Antibody substitutions against the sulfur carrier protein ThiS

The target is ThiS from Alphaproteobacteria, a small sulfur carrier protein of thiamine biosynthesis. Its sequence here is: MSATISVNGLQKAATATTVFDLLREESIDPGARFLAVAINGTVVPRSKWDGAQINPGDDIEIVSAAPGG

The starting binder is an antibody Fv: VH: EVQLVQSGAEVKKPGSSVKVSCKASGYIFLMYFIHWVRQAPGQGLEWIGEIVVIFDETKYNQKFKDRATLTVDKSTSTAYMELSSLRSEDTAVYYCARSSTGIGNGVLDVWGQGTLVTVSS VL: DIQMTQSPSSVSASVGDRVTITCKASQSIGTYLAWYQQKPGKSPKLLIYKTGNLASGVPSRFSDSGSGTDFTLTISSLQPEDFATYFCQQYYSYPLTFGGGTKVEIK

Modelled complex:
């Protein structure tokens, strides 16, 4: 099964099963103050990251307001 | 399809304020940054500031901090830049532009068409 | 603030020429540099970001190189549509700052 997701416009293998898992794979601190995640155009609240499912074909956008761009 | 459409040209007197709008379409406005950049006639580009739409968090070039205000209306996917206490040297084309965390928070990948603001007595 | 210094301020070249534009940062910015093209009367257009990454739809004749403080933009074979002003921009630290621009004129 060739399963991929899109993260900020870049294709990657669909290995993470939750938002929390994806943030870890991307080396993003889930506790960061200015961090938001959307799946298929819908913002996923931080309280749901542990359980929010990531499925093959999902379009995921991550906003991180970090210094230096 | 991704577009930033700005309000029309303005002629202002010294000491007044201007508010330029920037309507976004074709993408998820909430998940992007909006920046404002100006260009005086025959001059280079000068960054005014940015707003992180989902958080309503702003950063300003210190040069403009006391006079510029960046806001968004999430319900209409519209960003605004207000510049007060206008002077003749504020005459410029004002651009909105977006960025994303994916390509870089300071990388301006889509620009509005620009709004000429002329300040004259 | 990080000052970005571009050179030359203008260049006159023929179609097919190789054109090189330089950009120097007043302190190290790693690879956090973007290049923009601006044609008369138009808004800037992103060409390249994070040194080496072409924006969507940008022809492969555009390339850049550099890290730290010294950066170049190269147009390998100048085309008539490349007549424009080019700006570098650092996004390493706030405030975001631009170079003064390089005007490329077709002979």
């Amino acid at each position: 099964m060739s399963a991929t997701i899109s993260v900020n416009g870049l294709q990657k293998a669909a290995t993470a099963t939750t938002v929390f898992d994806l943030l870890r794979e991307e080396s993003i601190d889930p506790g960061a103050r200015f961090l938001a995640v959307a799946i298929n155009g819908t913002v996923v609240p931080r309280s749901k990251w542990d359980g929010a499912q990531i499925n093959p074909g999902d379009d995921i956008e991550i906003v991180s307001a970090a210094p230096g761009g | 399809e991704v577009q930033l459409v700005q309000s029309g040209a303005e002629v202002k007197k010294p000491g007044s304020s201007v508010k330029v709008s920037c309507k976004a379409s074709g993408y998820i406005f909430l998940m992007y940054f909006i920046h404002w950049v100006r260009q005086a006639p025959g001059q280079g580009l000068e960054w005014i500031g940015e707003i992180v739409v989902i958080f309503d968090e702003t950063k300003y070039n210190q040069k403009f901090k006391d006079r510029a205000t960046l806001t968004v209306d999430k319900s209409t996917s519209t960003a605004y830049m207000e510049l007060s206490s206008l002077r003749s040297e504020d005459t410029a084309v004002y651009y909105c532009a977006r960025s994303s965390t994916g390509i870089g928070n300071g990388v301006l990948d889509v620009w509005g068409q620009g709004t000429l603001v002329t300040v004259s007595s | 603030d990080i000052q970005m210094t571009q050179s030359p301020s203008s260049v006159s070249a023929s179609v097919g020429d190789r054109v090189t534009i330089t950009c120097k940062a007043s302190q190290s910015i790693g690879t956090y540099l973007a290049w923009y093209q601006q044609k008369p009367g138009k808004s800037p257009k992103l060409l390249i970001y994070k040194t080496g990454n072409l924006a969507s739809g940008v022809p492969s004749r555009f390339s850049d190189s550099g890290s730290g403080t010294d950066f170049t933009l190269t147009i390998s074979s100048l085309q008539p549509e490349d007549f424009a002003t080019y700006f570098c921009q650092q996004y390493y630290s706030y405030p975001l700052t631009f170079g003064g621009g390089t005007k490329v004129e077709i002979k």

The site on ThiS centres on two largely nonpolar strand segments, Leu35 to Ala38 and Glu61 to Ser64, bordered by loop residues and a glycine-rich tail. Binder residues are always marked heavy or light, and all others belong to ThiS. Numbering runs sequentially along each chain. All structures and binding effects below come from computation rather than measurement. Each variant is made from the running best and compared with it.

Q: What does heavy D109A, in CDR-H3, do?

A: It is predicted to impair binding. Heavy Asp109 has no steady contact with ThiS, and the alanine variant cannot be placed reliably on the target, so contacts do not explain the loss.

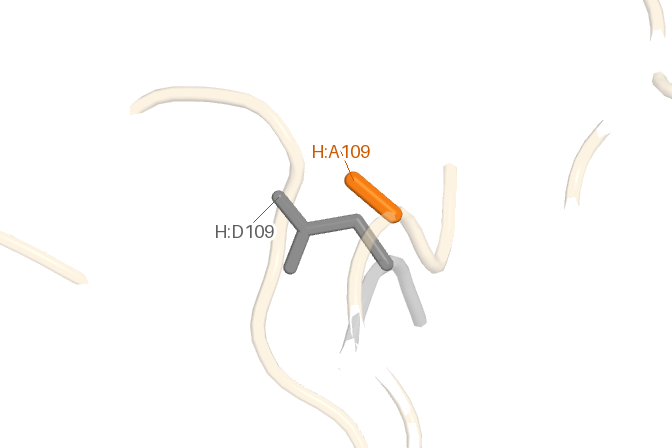
Heavy D109A is shown with the old side chain gray and the new one orange; target residues, blue in these close-ups, are too distant to appear. These views use one predicted model apiece and draw its polar contacts as dashes; only those that persist from model to model count as bonds in the text.

Q: How does heavy G102R, in the same loop, fare?

A: Predicted affinity falls. Heavy Gly102 just grazes target Asn8, and the arginine variant has no dependable binding geometry. A long, charged side chain may not fit here.

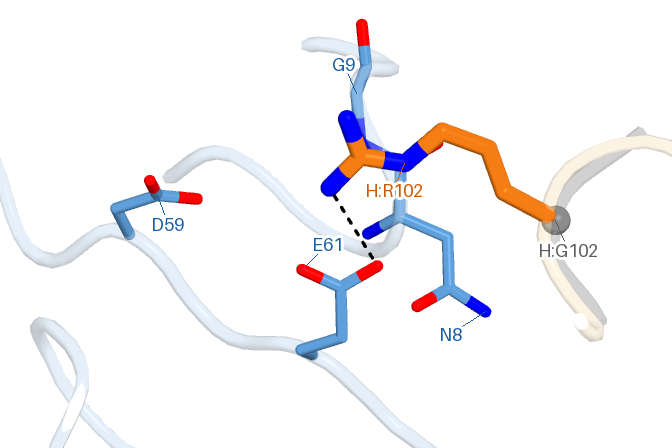
Heavy G102R is shown with target Asn8, Gly9, Asp59 and Glu61.

Q: What follows from pairing heavy G106S with light Y91Q?

A: The modelled interaction gets much weaker. Heavy Gly106 in CDR-H3 and light Tyr91 in CDR-L3 both brush the ThiS tail, the former at Gly69 and the latter at Gly68 and Gly69. The variant's placement is uncertain, and neither substitution can be blamed alone.

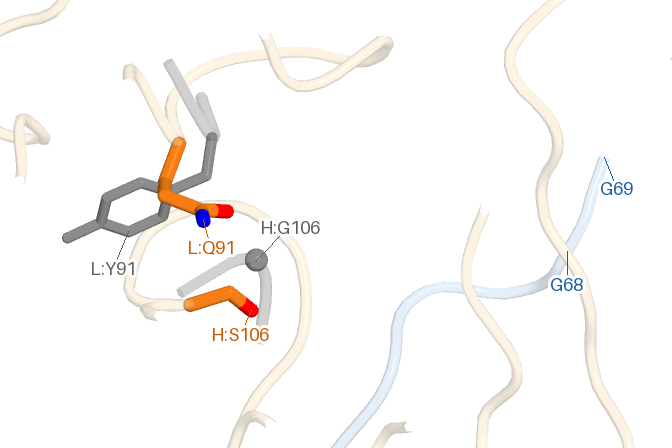
Light Y91Q and heavy G106S appear with target Gly68 and Gly69.

Q: What about heavy N105P, in CDR-H3?

A: This variant is predicted to bind worse. Heavy Asn105 hydrogen-bonds to the backbone of target Ser64 and rests against Gly69. Proline cannot donate a hydrogen bond and restricts the loop, either of which could matter, though no reliable structure confirms it.

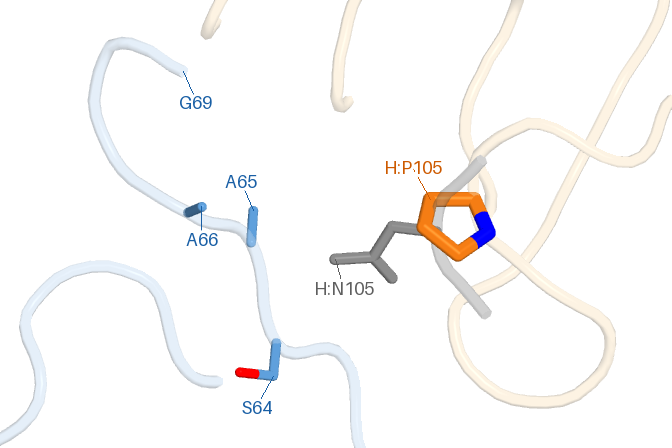
Heavy N105P is shown with target Ser64, Ala65, Ala66 and Gly69.

Q: How does heavy S100N, also in CDR-H3, compare?

A: Predicted affinity rises, making this variant the running best. Heavy Ser100 has no lasting contact, whereas the longer asparagine just reaches target Asn8 and Glu61. Heavy Met31 also gains contact with Ile62. The amide plausibly suits this polar edge of the site.

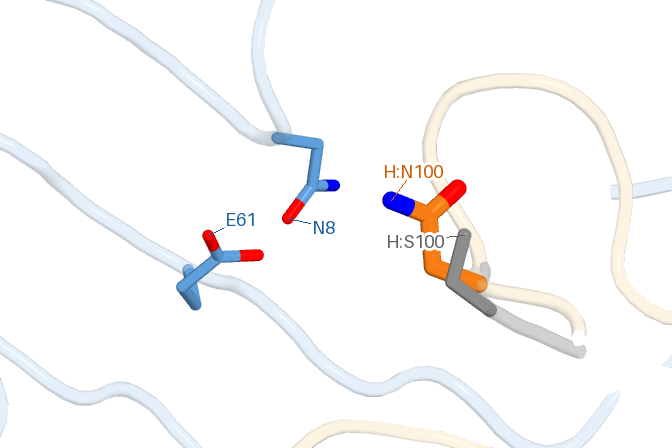
Heavy S100N appears with target Asn8 and Glu61.

Q: What happens with heavy I54D and light Y32L together?

A: By the model, the variant is far less likely to bind. Heavy Ile54 in CDR-H2 sits against target Ala36 and Val43, and light Tyr32 in CDR-L1 against Gly68. No trustworthy complex emerges after the change. A charge on that nonpolar patch is probably costly, although the light substitution may contribute.

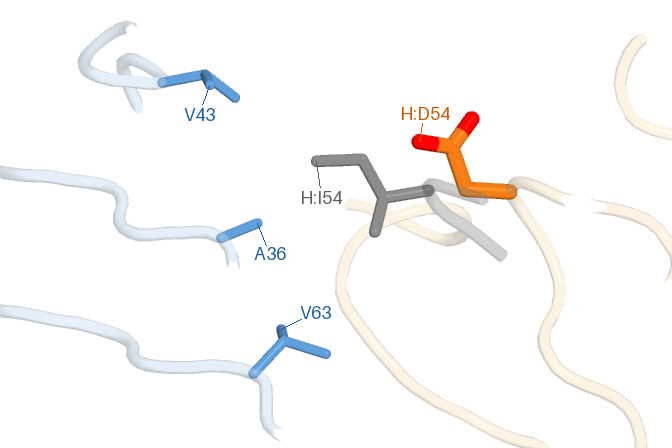
Heavy I54D is shown with target Ala36, Val43 and Val63.

Q: What is the effect of heavy T101H, in CDR-H3?

A: The modelled interaction gets weaker. Heavy Thr101 lies against target Ser64 and hydrogen-bonds to its backbone. Histidine reaches Asn8, Ile62 and Gly69 and still bonds to Ser64, but no longer to its backbone. The wider reach apparently does not make up for the original bond.

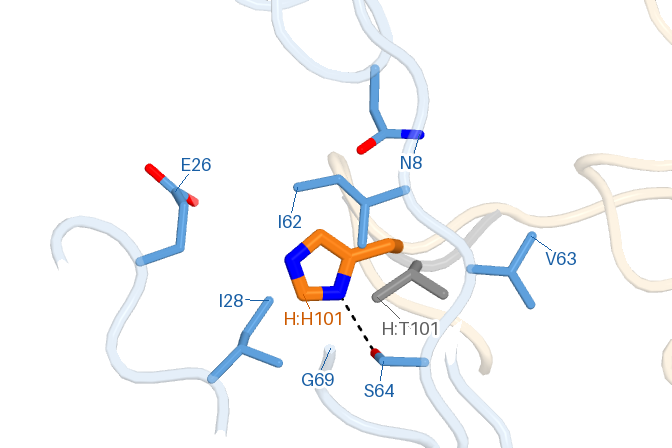
Heavy T101H appears with target residues including Asn8, Ile62, Ser64 and Gly69.

Q: How does heavy F33W with light Y32T turn out?

A: The pair is predicted to impair binding. In CDR-H1, tryptophan meets target Ala65 as heavy Phe33 does, while light Thr32 loses the tyrosine's contact with Gly68. Heavy Thr101 gains a hydrogen bond to the Ile62 backbone, and light Tyr94 meets Gly69. The lost contact or the bulkier ring may outweigh these gains.

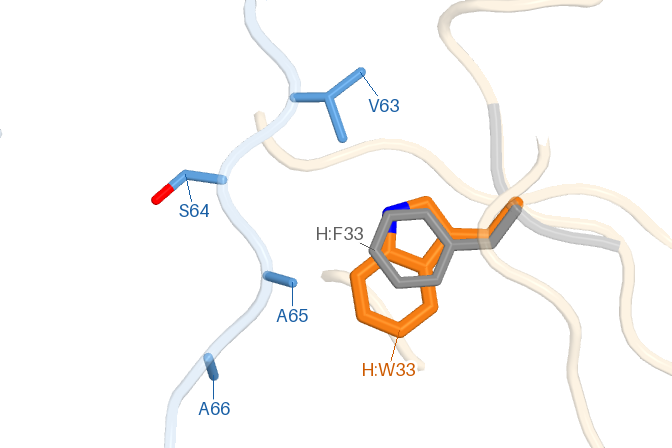
Heavy F33W is shown with target Val63, Ser64, Ala65 and Ala66.

Q: And heavy M31L combined with light Y94N?

A: Predicted affinity falls. Heavy Met31 in CDR-H1 spans both strands, touching target Ala36 to Ala38 and Glu61 to Val63; branched leucine keeps only Ala38, Glu61 and Val63. In CDR-L3, light Asn94 loses the tyrosine's contact with Pro67. Heavy Thr101 also stops packing against Ser64, though heavy Asn105 gains Gly69. Reduced packing from either substitution could be responsible.

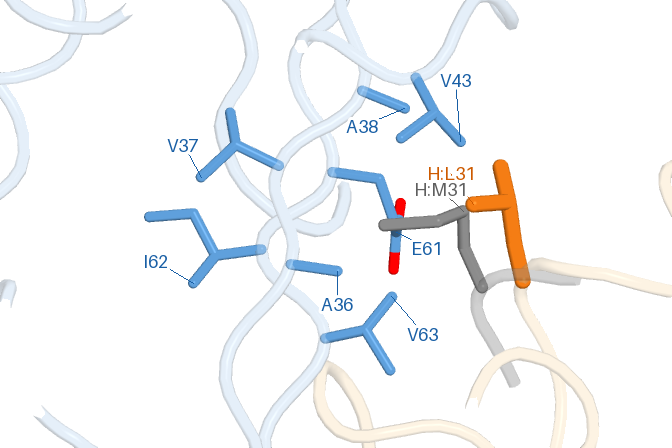
Heavy M31L appears with target Ala36 to Ala38, Val43 and Glu61 to Val63.

Q: What do heavy L30E and heavy M31K do together?

A: The variant is predicted to bind far worse. Heavy Leu30 skims target Val43, beside the strand surface that heavy Met31 covers. Charged side chains probably suit this mostly nonpolar area poorly, but the new arrangement is uncertain and the two effects cannot be separated.

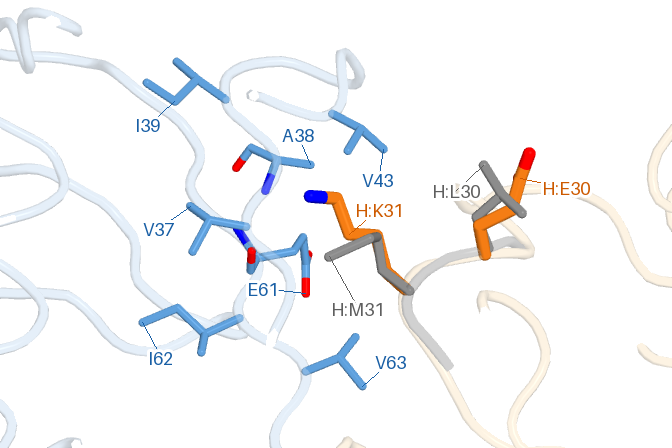
Heavy L30E and M31K are laid onto the earlier design's pose, with target residues including Ala38, Val43, Glu61 and Val63.

Q: How does heavy I103L, in CDR-H3, fare?

A: It is predicted to improve binding and joins heavy S100N in the running best. Heavy Ile103 makes no steady contact, while leucine lightly touches target Asn8. Heavy Asn100 gains a hydrogen bond to the Asn8 backbone, although heavy Met31 loses Ile62. Moving the side chain's branch point may let the loop settle more favorably.

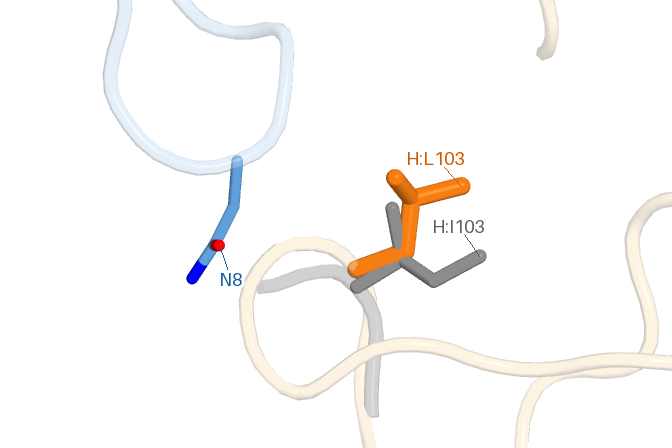
Heavy I103L is shown with target Asn8.

Q: What does heavy I54A do?

A: Predicted affinity falls sharply. Alanine loses the isoleucine's contact with target Ala36, and neighboring heavy Phe55 loses Ala36 too. The bond from heavy Asn100 to Asn8 disappears, though heavy Met31 regains Ile62. Together with the aspartate variant, this suggests that the position needs nonpolar bulk.

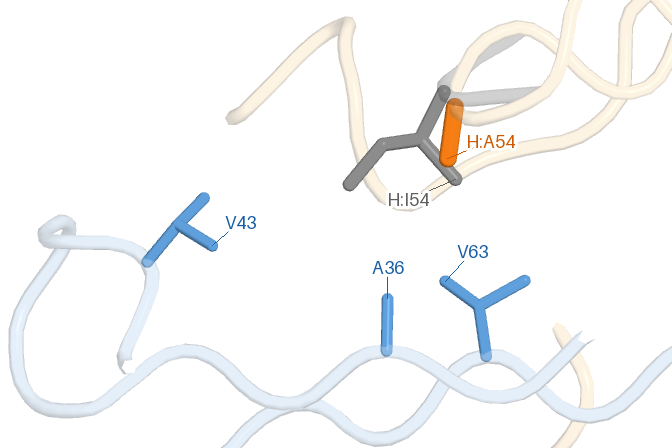
Heavy I54A appears with target Ala36, Val43 and Val63.

Q: What about heavy F55S, next door in CDR-H2?

A: The modelled interaction gets much weaker. Heavy Phe55 lies across target Phe34, Leu35 and Ala36. The serine variant cannot be positioned with confidence, probably because a small polar group cannot replace the ring on this hydrophobic stretch.

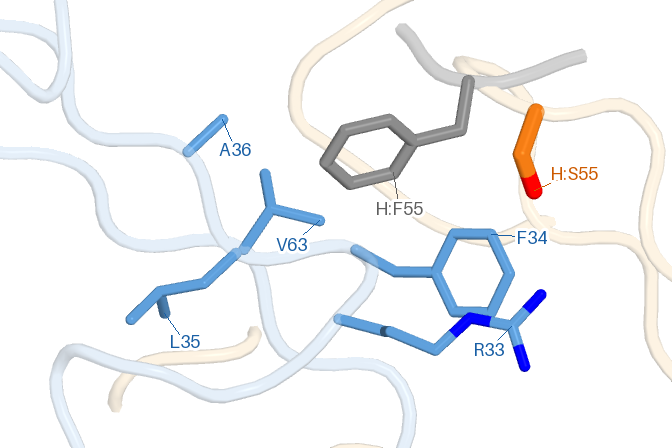
Heavy F55S is shown with target Arg33, Phe34, Leu35, Ala36 and Val63.

Q: How does heavy M31Y compare?

A: By the model, it makes the design less likely to bind. Tyrosine keeps target Ala38 and Glu61 but loses Ala36, Val37 and Val63. Heavy Ile54 shifts from Ala36 to Val63, heavy Asn100 loses its bond to Asn8, and heavy Thr101 loses its packing against Ser64. A rigid ring seems to fit these strands less well than flexible methionine.

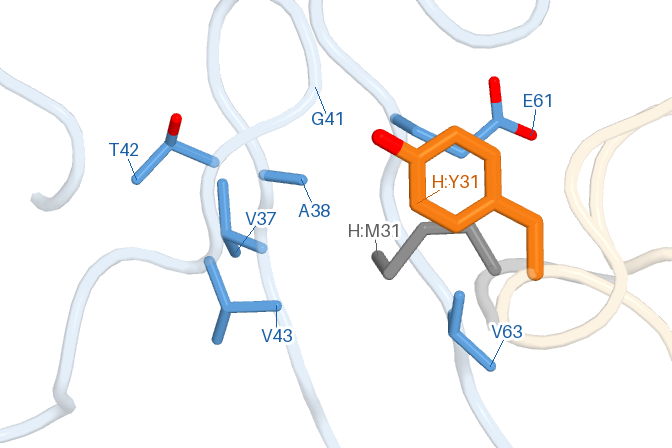
Heavy M31Y appears with target residues including Val37, Ala38, Glu61 and Val63.

Q: What is the effect of light T31N, in CDR-L1?

A: Predicted affinity is essentially unchanged, and the running best stays. Neither threonine nor asparagine makes steady contact with ThiS, which fits a neutral result.

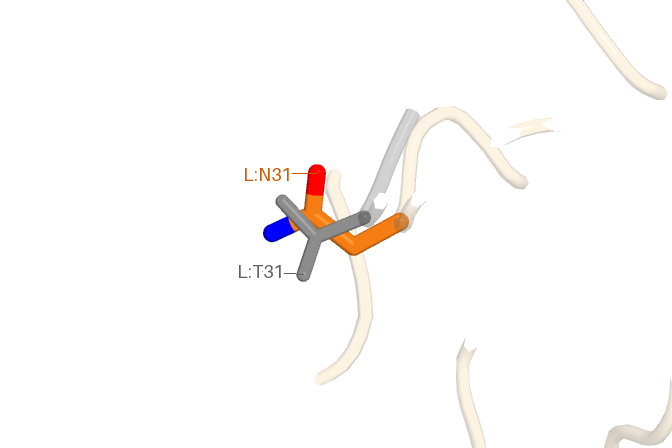
Light T31N is shown with no target residue near enough to draw.

Q: What happens when heavy I28T accompanies heavy E57L?

A: The modelled interaction gets stronger, and both are kept. In CDR-H1, heavy Thr28 retains the isoleucine's contact with target Gly41 and adds a hydrogen bond to Glu61. In CDR-H2, heavy Leu57 replaces a charged glutamate against the ring of Phe34. Heavy Met31 also recovers Ile62. The new bond, the nonpolar match or both may account for the gain.

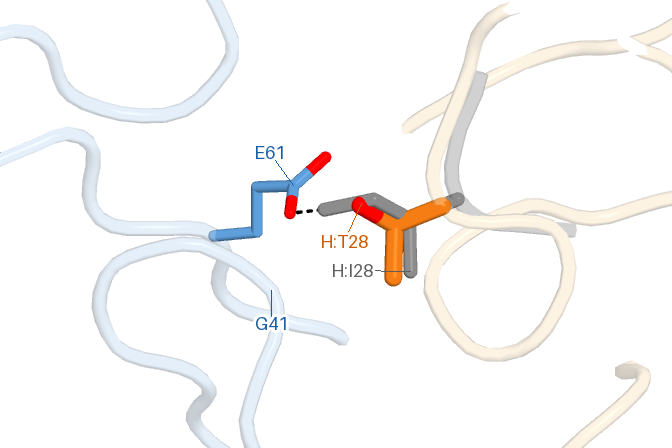
Heavy I28T appears with target Gly41 and Glu61.

The overall best design carries heavy I28T, E57L, S100N and I103L. It is predicted to bind far better than the start, with moderate confidence in its modelled interface. Its sequence is: VH: EVQLVQSGAEVKKPGSSVKVSCKASGYTFLMYFIHWVRQAPGQGLEWIGEIVVIFDLTKYNQKFKDRATLTVDKSTSTAYMELSSLRSEDTAVYYCARSNTGLGNGVLDVWGQGTLVTVSS VL: DIQMTQSPSSVSASVGDRVTITCKASQSIGTYLAWYQQKPGKSPKLLIYKTGNLASGVPSRFSDSGSGTDFTLTISSLQPEDFATYFCQQYYSYPLTFGGGTKVEIK

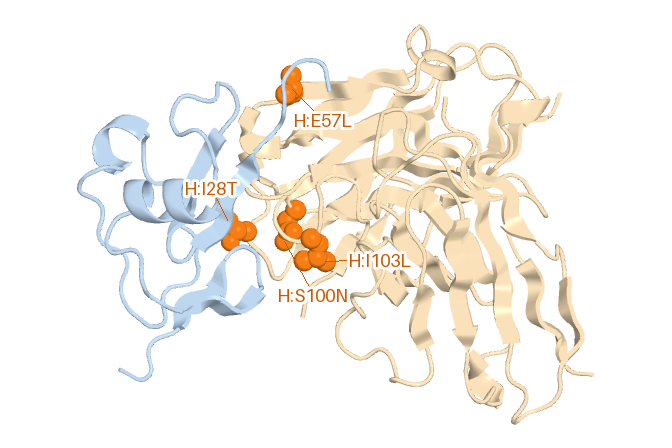
The whole final complex shows ThiS in pale blue and the binder in pale orange, with side chains that differ from the start as orange spheres.

The predictions favor a nonpolar heavy-chain surface over the ThiS strands: flexible heavy Met31 across both, bulky heavy Ile54 on target Ala36 and Val43, and aromatic heavy Phe55 along Phe34 to Ala36. Around it, they favor compact hydrogen-bonding side chains, with heavy Asn100 at the backbone of Asn8, heavy Thr101 and Asn105 at that of Ser64, and leucine nearby at heavy position 103. Heavy Thr28 at Glu61 and heavy Leu57 at Phe34 are supported only as a pair.

The predictions disfavor charge or lost bulk on the nonpolar patch, leucine or tyrosine in place of heavy Met31, and the CDR-H3 substitutions heavy T101H, G102R, N105P and D109A. They also lean toward keeping light Tyr32, Tyr91 and Tyr94 by the ThiS tail, though each is changed only alongside another residue.